# Designing a minibinder for a putative Se/S carrier protein

The binder covered the face of a target helix and the edge of the neighbouring strands, a surface that mixed exposed hydrophobic side chains with charged ones. The target was a putative Se/S carrier protein-like domain-containing protein from Oscillospiraceae, possibly just one domain of it, and the binder had 92 residues.

Target sequence: MVNYYVALESRTHAFLLERRMKNEGIECEISFLPREVMNDLCNMGIKFNESVFPEAIDLLRRCGLPGCSLYKEIVTPDGYIYSEVQI

Starting binder: RNYRDYPPAERKRLMLEDARRRAGDSPVSERDAERLVDAVVGAGRAFRRAFDSAMEVIDGVPDAAARPSLEAILSFLMDGLFEPEDVPDDLR

Computed backbone of the complex, before any changes:
Amino acid sequence: MVNYYVALESRTHAFLLERRMKNEGIECEISFLPREVMNDLCNMGIKFNESVFPEAIDLLRRCGLPGCSLYKEIVTPDGYIYSEVQI
Amino acid sequence: RNYRDYPPAERKRLMLEDARRRAGDSPVSERDAERLVDAVVGAGRAFRRAFDSAMEVIDGVPDAAARPSLEAILSFLMDGLFEPEDVPDDLR
């Protein structure tokens, strides 16, 4: 399965995004970020499955939270690679 | 400011001081900023409870233009009150 991670500036922003996504019926969870995605400011973000990607990306473009970065988790024979997706 | 490094009474005083100052730079009323601090302090040491209590205050504000500034104030207060390493209860 293909998953995405949203990196944020703070835990509070992760909770805000989770709340907004769930209010619109978009399944997601607060999650620890993979090291490849993590910044020095916050080790938590939002994980969601590709099945909700159209709704999730639309919300991210509207939501106005500062410092959001989106990453696609790509499965390879050697593990996971993370690729930034432009919001 | 790391509010968690101060005695409890001083902690609340500093949080109120900072919230009022930040409200003065924004559409947020001083009273709503104070309600936000009261909600966070009243929730004790539970991150999820503090967040939920604060969101009740923010959701109750009639001026939608003030909500992003209240969210910014909330983020500032929570970052100073809880350790960066603290894990919310629902992740365990």
């Amino acid at each position: 399965m293909v998953n995405y991670y949203v990196a944020l500036e703070s835990r509070t922003h992760a909770f805000l995004l989770e709340r907004r996504m769930k209010n619109e019926g978009i399944e997601c969870e607060i999650s620890f970020l993979p090291r490849e995605v993590m910044n020095d400011l916050c080790n938590m973000g939002i994980k969601f499955n590709e099945s909700v990607f159209p709704e999730a990306i639309d919300l991210l473009r509207r939501c106005g939270l500062p410092g959001c970065s989106l990453y696609k988790e790509i499965v390879t024979p050697d593990g996971y690679i993370y690729s930034e997706v432009q919001i | 400011r790391n509010y968690r490094d101060y005695p409890p009474a001083e902690r609340k005083r500093l949080m109120l001081e900072d919230a009022r100052r930040r409200a003065g730079d924004s559409p947020v009323s001083e009273r709503d900023a104070e309600r936000l601090v009261d909600a966070v302090v009243g929730a004790g040491r539970a991150f999820r409870r503090a967040f939920d209590s604060a969101m009740e205050v923010i959701d109750g504000v009639p001026d939608a233009a003030a909500r992003p500034s209240l969210e910014a104030i909330l983020s500032f207060l929570m970052d100073g009150l809880f350790e960066p390493e603290d894990v919310p209860d629902d992740l365990r």

The target helix presented R11, T12, F15, L16, E18, R19 and R20, just after S10, while the strands supplied I30, F32 and M44. The binder met the helix mainly with its own helices 3 and 4, and the strands with its C-terminal end.

All structures and binding outcomes here came from computation, and none was measured. Each candidate was built from, and compared with, the parent sequence, meaning the best design up to that point.

## The target helix, from S10 to R20

The first candidate carried M78Q and E83Q, and the predicted consequence was strengthened binding. In binder helix 4, M78 had only grazed target T12, whereas Q78 formed a hydrogen bond with it, plausibly because an amide suits a threonine hydroxyl. Loop position 83 kept its backbone hydrogen bond to target R11. Elsewhere, binder F47 gained contact with T12 and F51 with R19, while D86 lost its bond to R11. The edits could not be credited separately, and both entered the parent sequence.

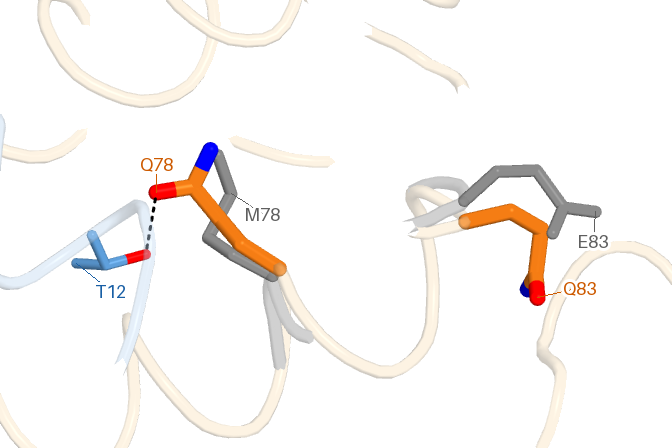
M78Q and E83Q with target T12, showing old side chains in gray, new ones in orange and target residues in blue. These views use one predicted model apiece and draw its polar contacts as dashes; the text goes by what most predictions agree on, which may be fewer bonds.

The candidate with M55L and E71D was annotated as sharply lowering predicted affinity. Binder M55 in helix 3 had rested against target L16 and R19, and E71 in helix 4 had touched L16 and formed a salt bridge with R20. Both replacements have shorter reach, which may have mattered, but the complex could not be modelled reliably. Neither was kept.

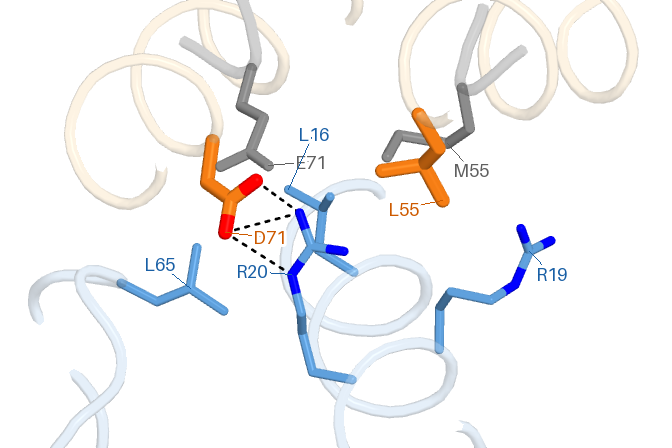
E71D and M55L with target L16, R19, R20 and L65.

Given S75A, the binder was expected to bind better. S75 in helix 4 had hydrogen-bonded to target S10 and leaned on T12; alanine kept only the T12 contact. Giving up a hydrogen bond can pay when the polar group is costly to bury, and alanine also favors helices, though both explanations were inferences. S75A joined the parent sequence.

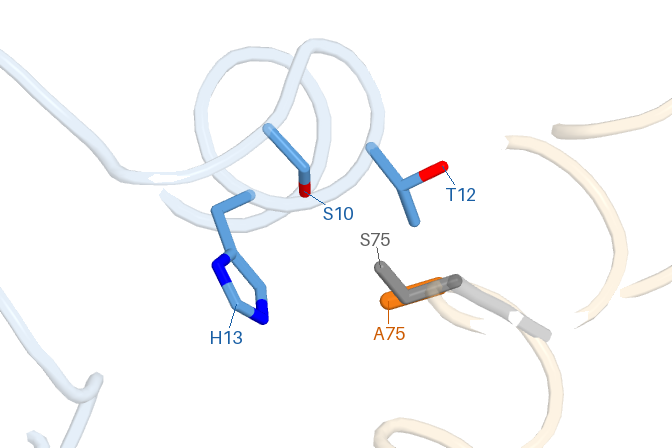
S75A with target S10, T12 and H13.

## The surface around target T12 and F15

Combining F51L with L91F gave a greatly destabilized complex in the prediction. Binder F51 in helix 3 had spanned target T12, F15, L16 and R19, while L91 in the tail had lain against I30, F32 and M44. One side chain shrank and the other grew, and with no dependable arrangement to inspect, this candidate could not separate their effects. Both were discarded.

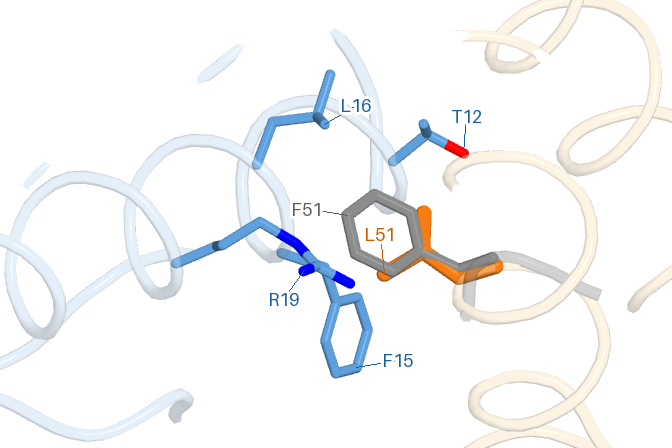
F51L with target T12, F15, L16 and R19.

For F51Y with E71D, the computed consequence was much weaker binding, with no trustworthy placement of the binder. Tyrosine added a hydroxyl to a ring in largely nonpolar surroundings, and aspartate shortened the side chain that had reached target R20. Either could have been responsible, and the parent sequence stood.

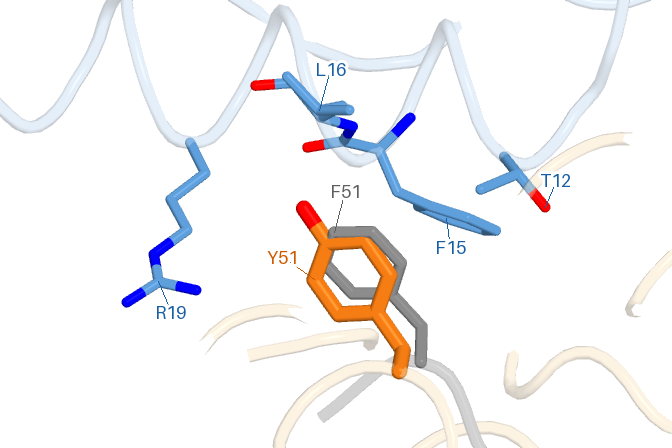
F51Y with target T12, F15, L16 and R19.

Variant A75Q was predicted to lower affinity. Glutamine touched target T12 just as alanine had, so the contacts offered no explanation. Since alanine had also outperformed serine, the position seemed to prefer a small nonpolar side chain, and A75 stayed.

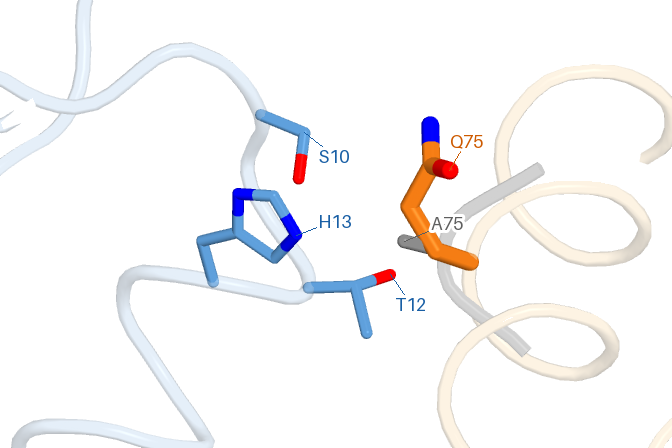
A75Q with target S10, T12 and H13.

With F47R, the model suggested that the binder would bind far worse. F47 in helix 3 had nestled against target R11, T12 and F15. Arginine still touched R11 and F15, but brought its positive charge close to that of R11. Binder F82 and Q83 lost their backbone hydrogen bonds to R11, and P88 lost contact with F15. Repulsion probably disturbed this whole corner, and the edit was dropped.

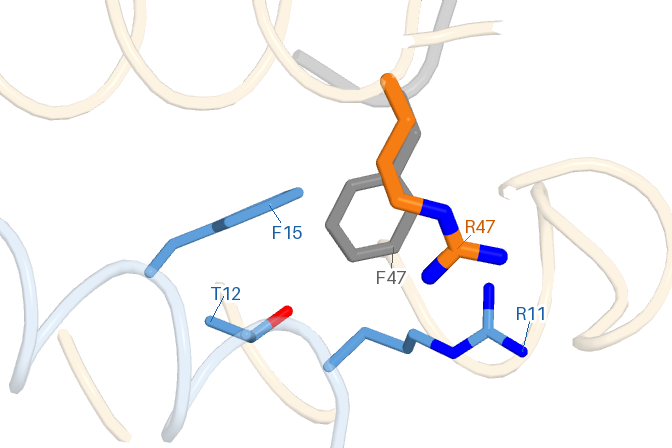
F47R with target R11, T12 and F15.

The modelled outcome of F51L alone was severe destabilization, leaving no credible bound structure. Leucine is hydrophobic but lacks the broad, flat ring that had stretched from target T12 to R19. This edit was therefore enough to account for the earlier result with L91F, whose own effect remained unknown. F51 was retained.

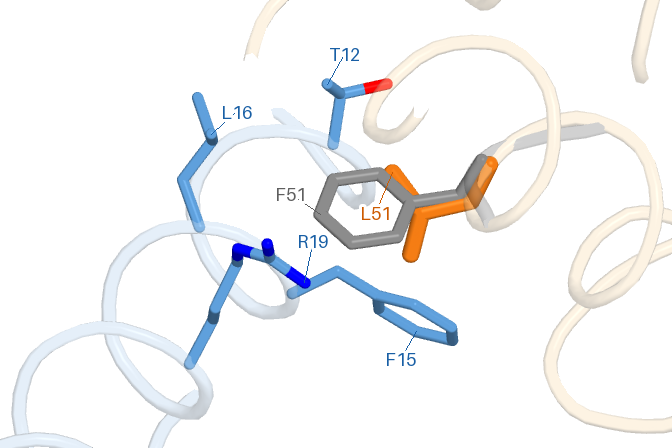
F51L, laid onto the earlier design's pose, with target T12, F15, L16 and R19.

R48F and F51T together had the predicted consequence of greatly weakened binding. Binder R48 in helix 3 had lain against target F15 and paired with E18. Phenylalanine could not form that salt bridge, and threonine offered little of the lost ring's surface at 51. The binder's position was too uncertain to apportion the damage, and neither edit survived.

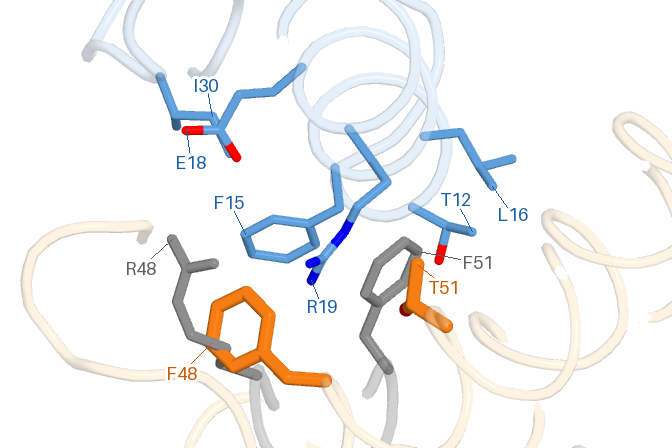
F51T and R48F with target T12, F15, L16, E18, R19 and I30.

The F51V and E71K candidate was rated far lower in computed affinity, again without a reliable structure. Valine probably left the space beside target F15 and L16 underfilled, while lysine put a positive charge where glutamate had paired with R20. The pair was set aside.

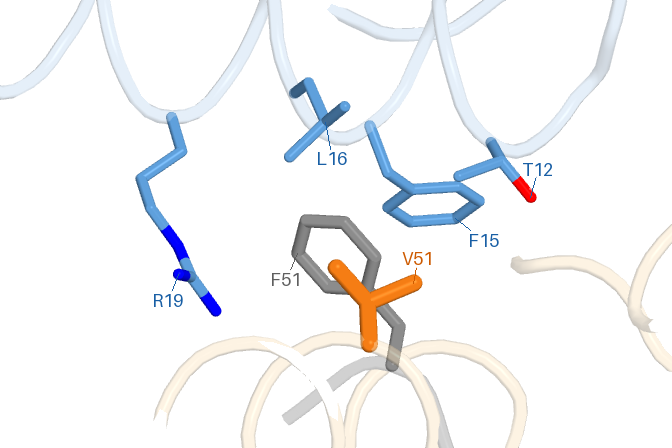
F51V with target T12, F15, L16 and R19.

Given only F51M, the binder was expected to bind much worse, and no convincing complex emerged. Methionine approaches phenylalanine in size and is also nonpolar, but it is flexible. This suggested that the patch around target F15 and L16 needed a rigid, flat partner. The parent sequence was unchanged.

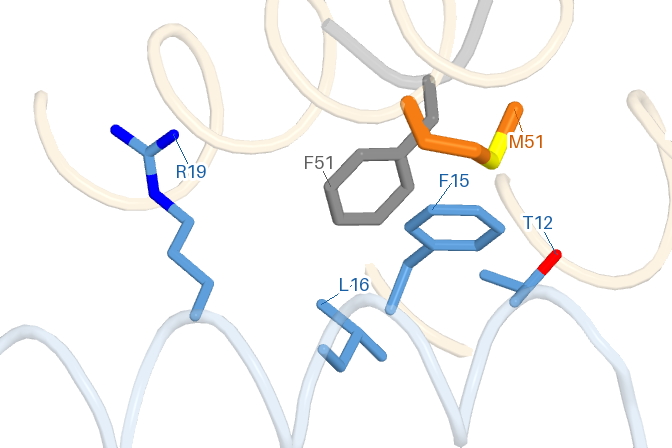
F51M with target T12, F15, L16 and R19.

## The R11 corner and the face of binder helix 3

A54G with the reversion Q83E destabilized the predicted complex. Position 54 in binder helix 3 had no lasting target contact before or after, and position 83 kept its backbone hydrogen bond to target R11. The contacts thus did not explain the loss, although glycine may have loosened the helix. Neither edit was adopted.

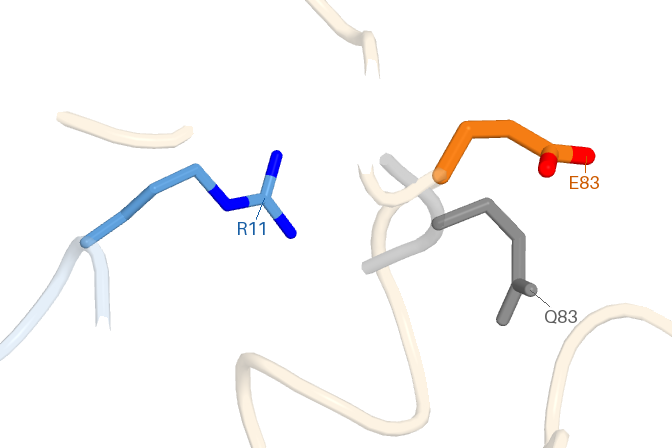
Q83E with target R11.

For F51W, the predicted consequence was far weaker binding, and the binder could not be placed with any certainty. Tryptophan kept the aromatic character but was presumably too large for the space among target T12, F15, L16 and R19. Together with leucine and methionine, it pointed to a requirement for phenylalanine's particular shape, so F51 remained.

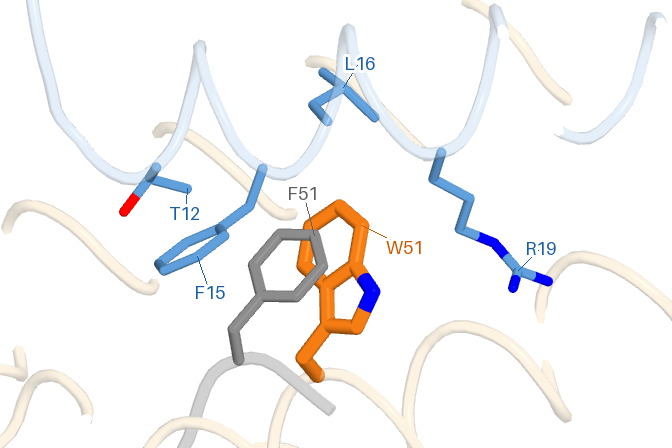
F51W with target T12, F15, L16 and R19.

The candidate with R48D and Q83E was annotated as roughly preserving predicted affinity. D48 still touched target F15 but lost the salt bridge to E18, while E83 kept the backbone bond to R11. That bridge appeared dispensable here, perhaps because water competes well for exposed charges. The result also cast suspicion on glycine in the earlier A54G pairing. With no gain, the parent sequence stayed.

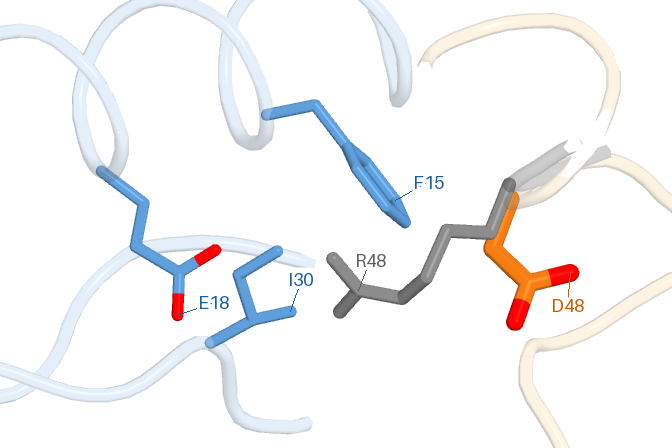
R48D with target F15, E18 and I30.

Given F51I and F82D, the binder was predicted to bind far worse. I51 touched target T12 and F15 but no longer reached L16 or R19, and loop residue 82 went from a backbone hydrogen bond with R11 to a glancing contact. Binder D59 switched its salt bridge from R19 to R20, D52 paired with R19, and M55 gained contact with R20. Helix 3 seemed to have shifted, and the new contacts evidently did not compensate. Both edits were rejected.

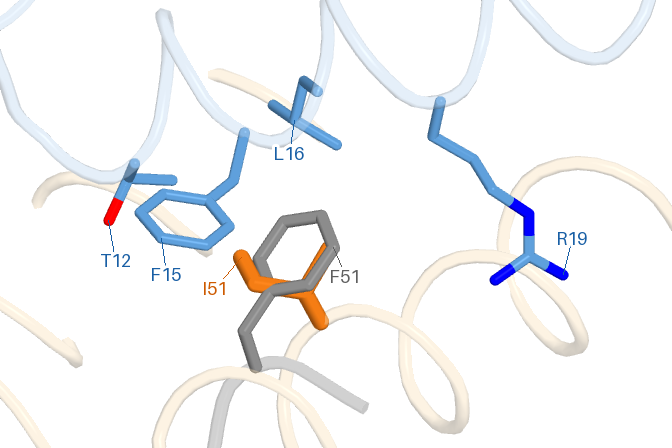
F51I with target T12, F15, L16 and R19.

## The rim of the interface

The modelled outcome of E71I with P88L was a more stable complex. I71 gave up the salt bridge to target R20 but stayed against L16, a natural partner for a hydrophobic side chain. In binder helix 5, P88 had touched F15 and M44, whereas L88 met F32 on the strands. Binder V87 gained contacts with R11 and M44, and Q78 added a backbone hydrogen bond to R11. Better nonpolar packing was a plausible reason, though neither edit was tested alone. Both passed into the parent sequence.

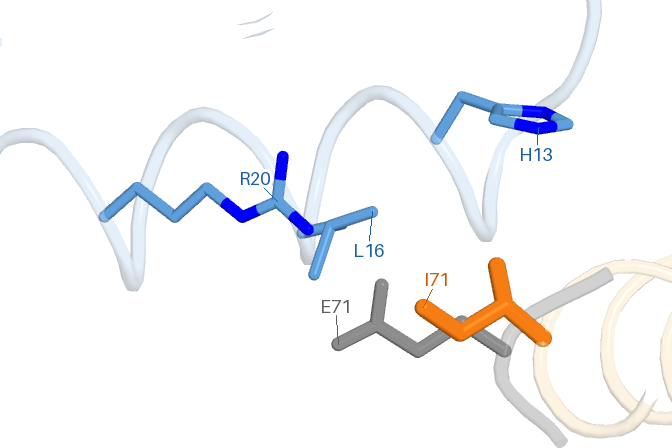
E71I with target H13, L16 and R20.

E56Q with D79P had the computed consequence of much weaker binding. Binder E56 in helix 3 had only brushed target R19, and D79 in helix 4 had skimmed S10 and R11; neither replacement held a steady contact. Q78 lost its backbone bond to R11, and L91 lost contact with S31. Proline may have distorted the helix next to Q78, and both edits removed negative charge near target arginines. Neither was kept.

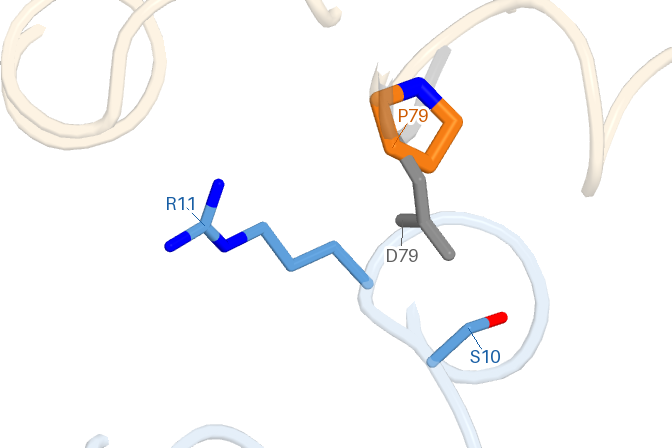
D79P with target S10 and R11.

Variant R48V with D79Q was rated far lower in predicted affinity. V48 kept contact with target F15 but lost the E18 salt bridge, and Q79 only grazed R11. Binder F47 lost T12, and both M55 and D59 lost R19, which paired with D52 instead. Since the candidate with R48D had tolerated losing the E18 bridge, that loss alone was an unlikely cause. Valine's poor helix propensity or the missing charge at 79 might have contributed. The pair was discarded.

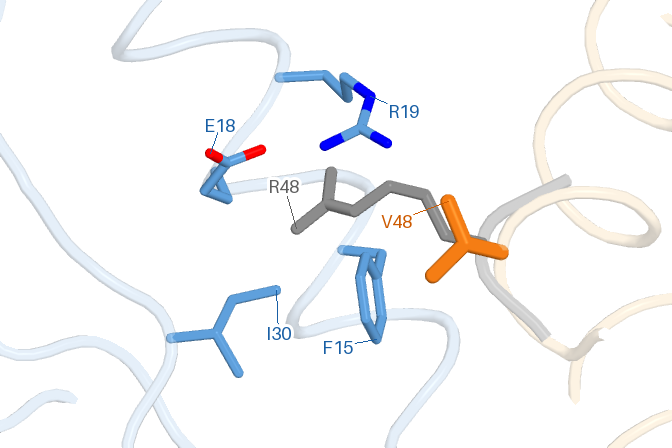
R48V with target F15, E18, R19 and I30.

## What the target wants from a binder

The best design carried E71I, S75A, M78Q, E83Q and P88L. It was predicted to bind far better than the starting binder, and its interface was modelled with confidence.

Final binder: RNYRDYPPAERKRLMLEDARRRAGDSPVSERDAERLVDAVVGAGRAFRRAFDSAMEVIDGVPDAAARPSLIAILAFLQDGLFQPEDVLDDLR

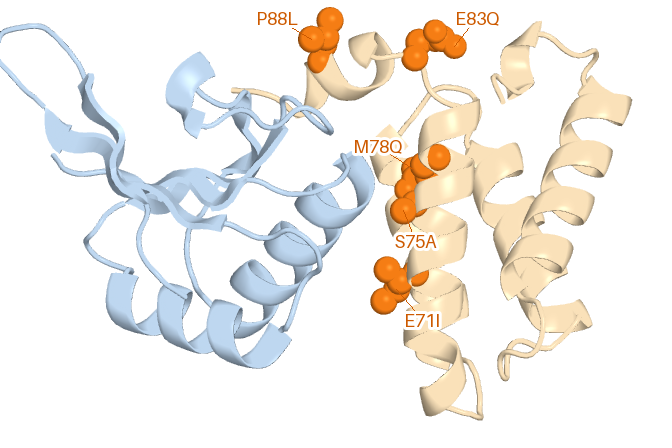
The final complex, with the target in pale blue, the binder in pale orange and side chains that differ from the start as orange spheres.

The predictions favored a hydrophobic center on binder helix 3, with phenylalanine at 51 across target T12, F15, L16 and R19, and phenylalanine at 47 beside R11, T12 and F15. Alongside them, M55 covered L16 and R19, and D59 paired with R19. On helix 4 they favored a small alanine at 75 against T12. The best design also placed glutamine at 78 to hydrogen-bond with T12 and isoleucine at 71 against L16, though each had arrived with another edit. Binder residues 78, 82 and 83 held R11 through backbone hydrogen bonds, while nonpolar V87, L88 and L91 covered the target's strands. Salt bridges to E18 and R20 appeared negotiable.

The predictions argued against replacing F51, placing positive charge beside target R11, or putting a larger polar side chain at 75. More tentatively, because the evidence came from paired edits, they discouraged glycine at 54, proline at 79 and the removal of acidic side chains near the target's arginines.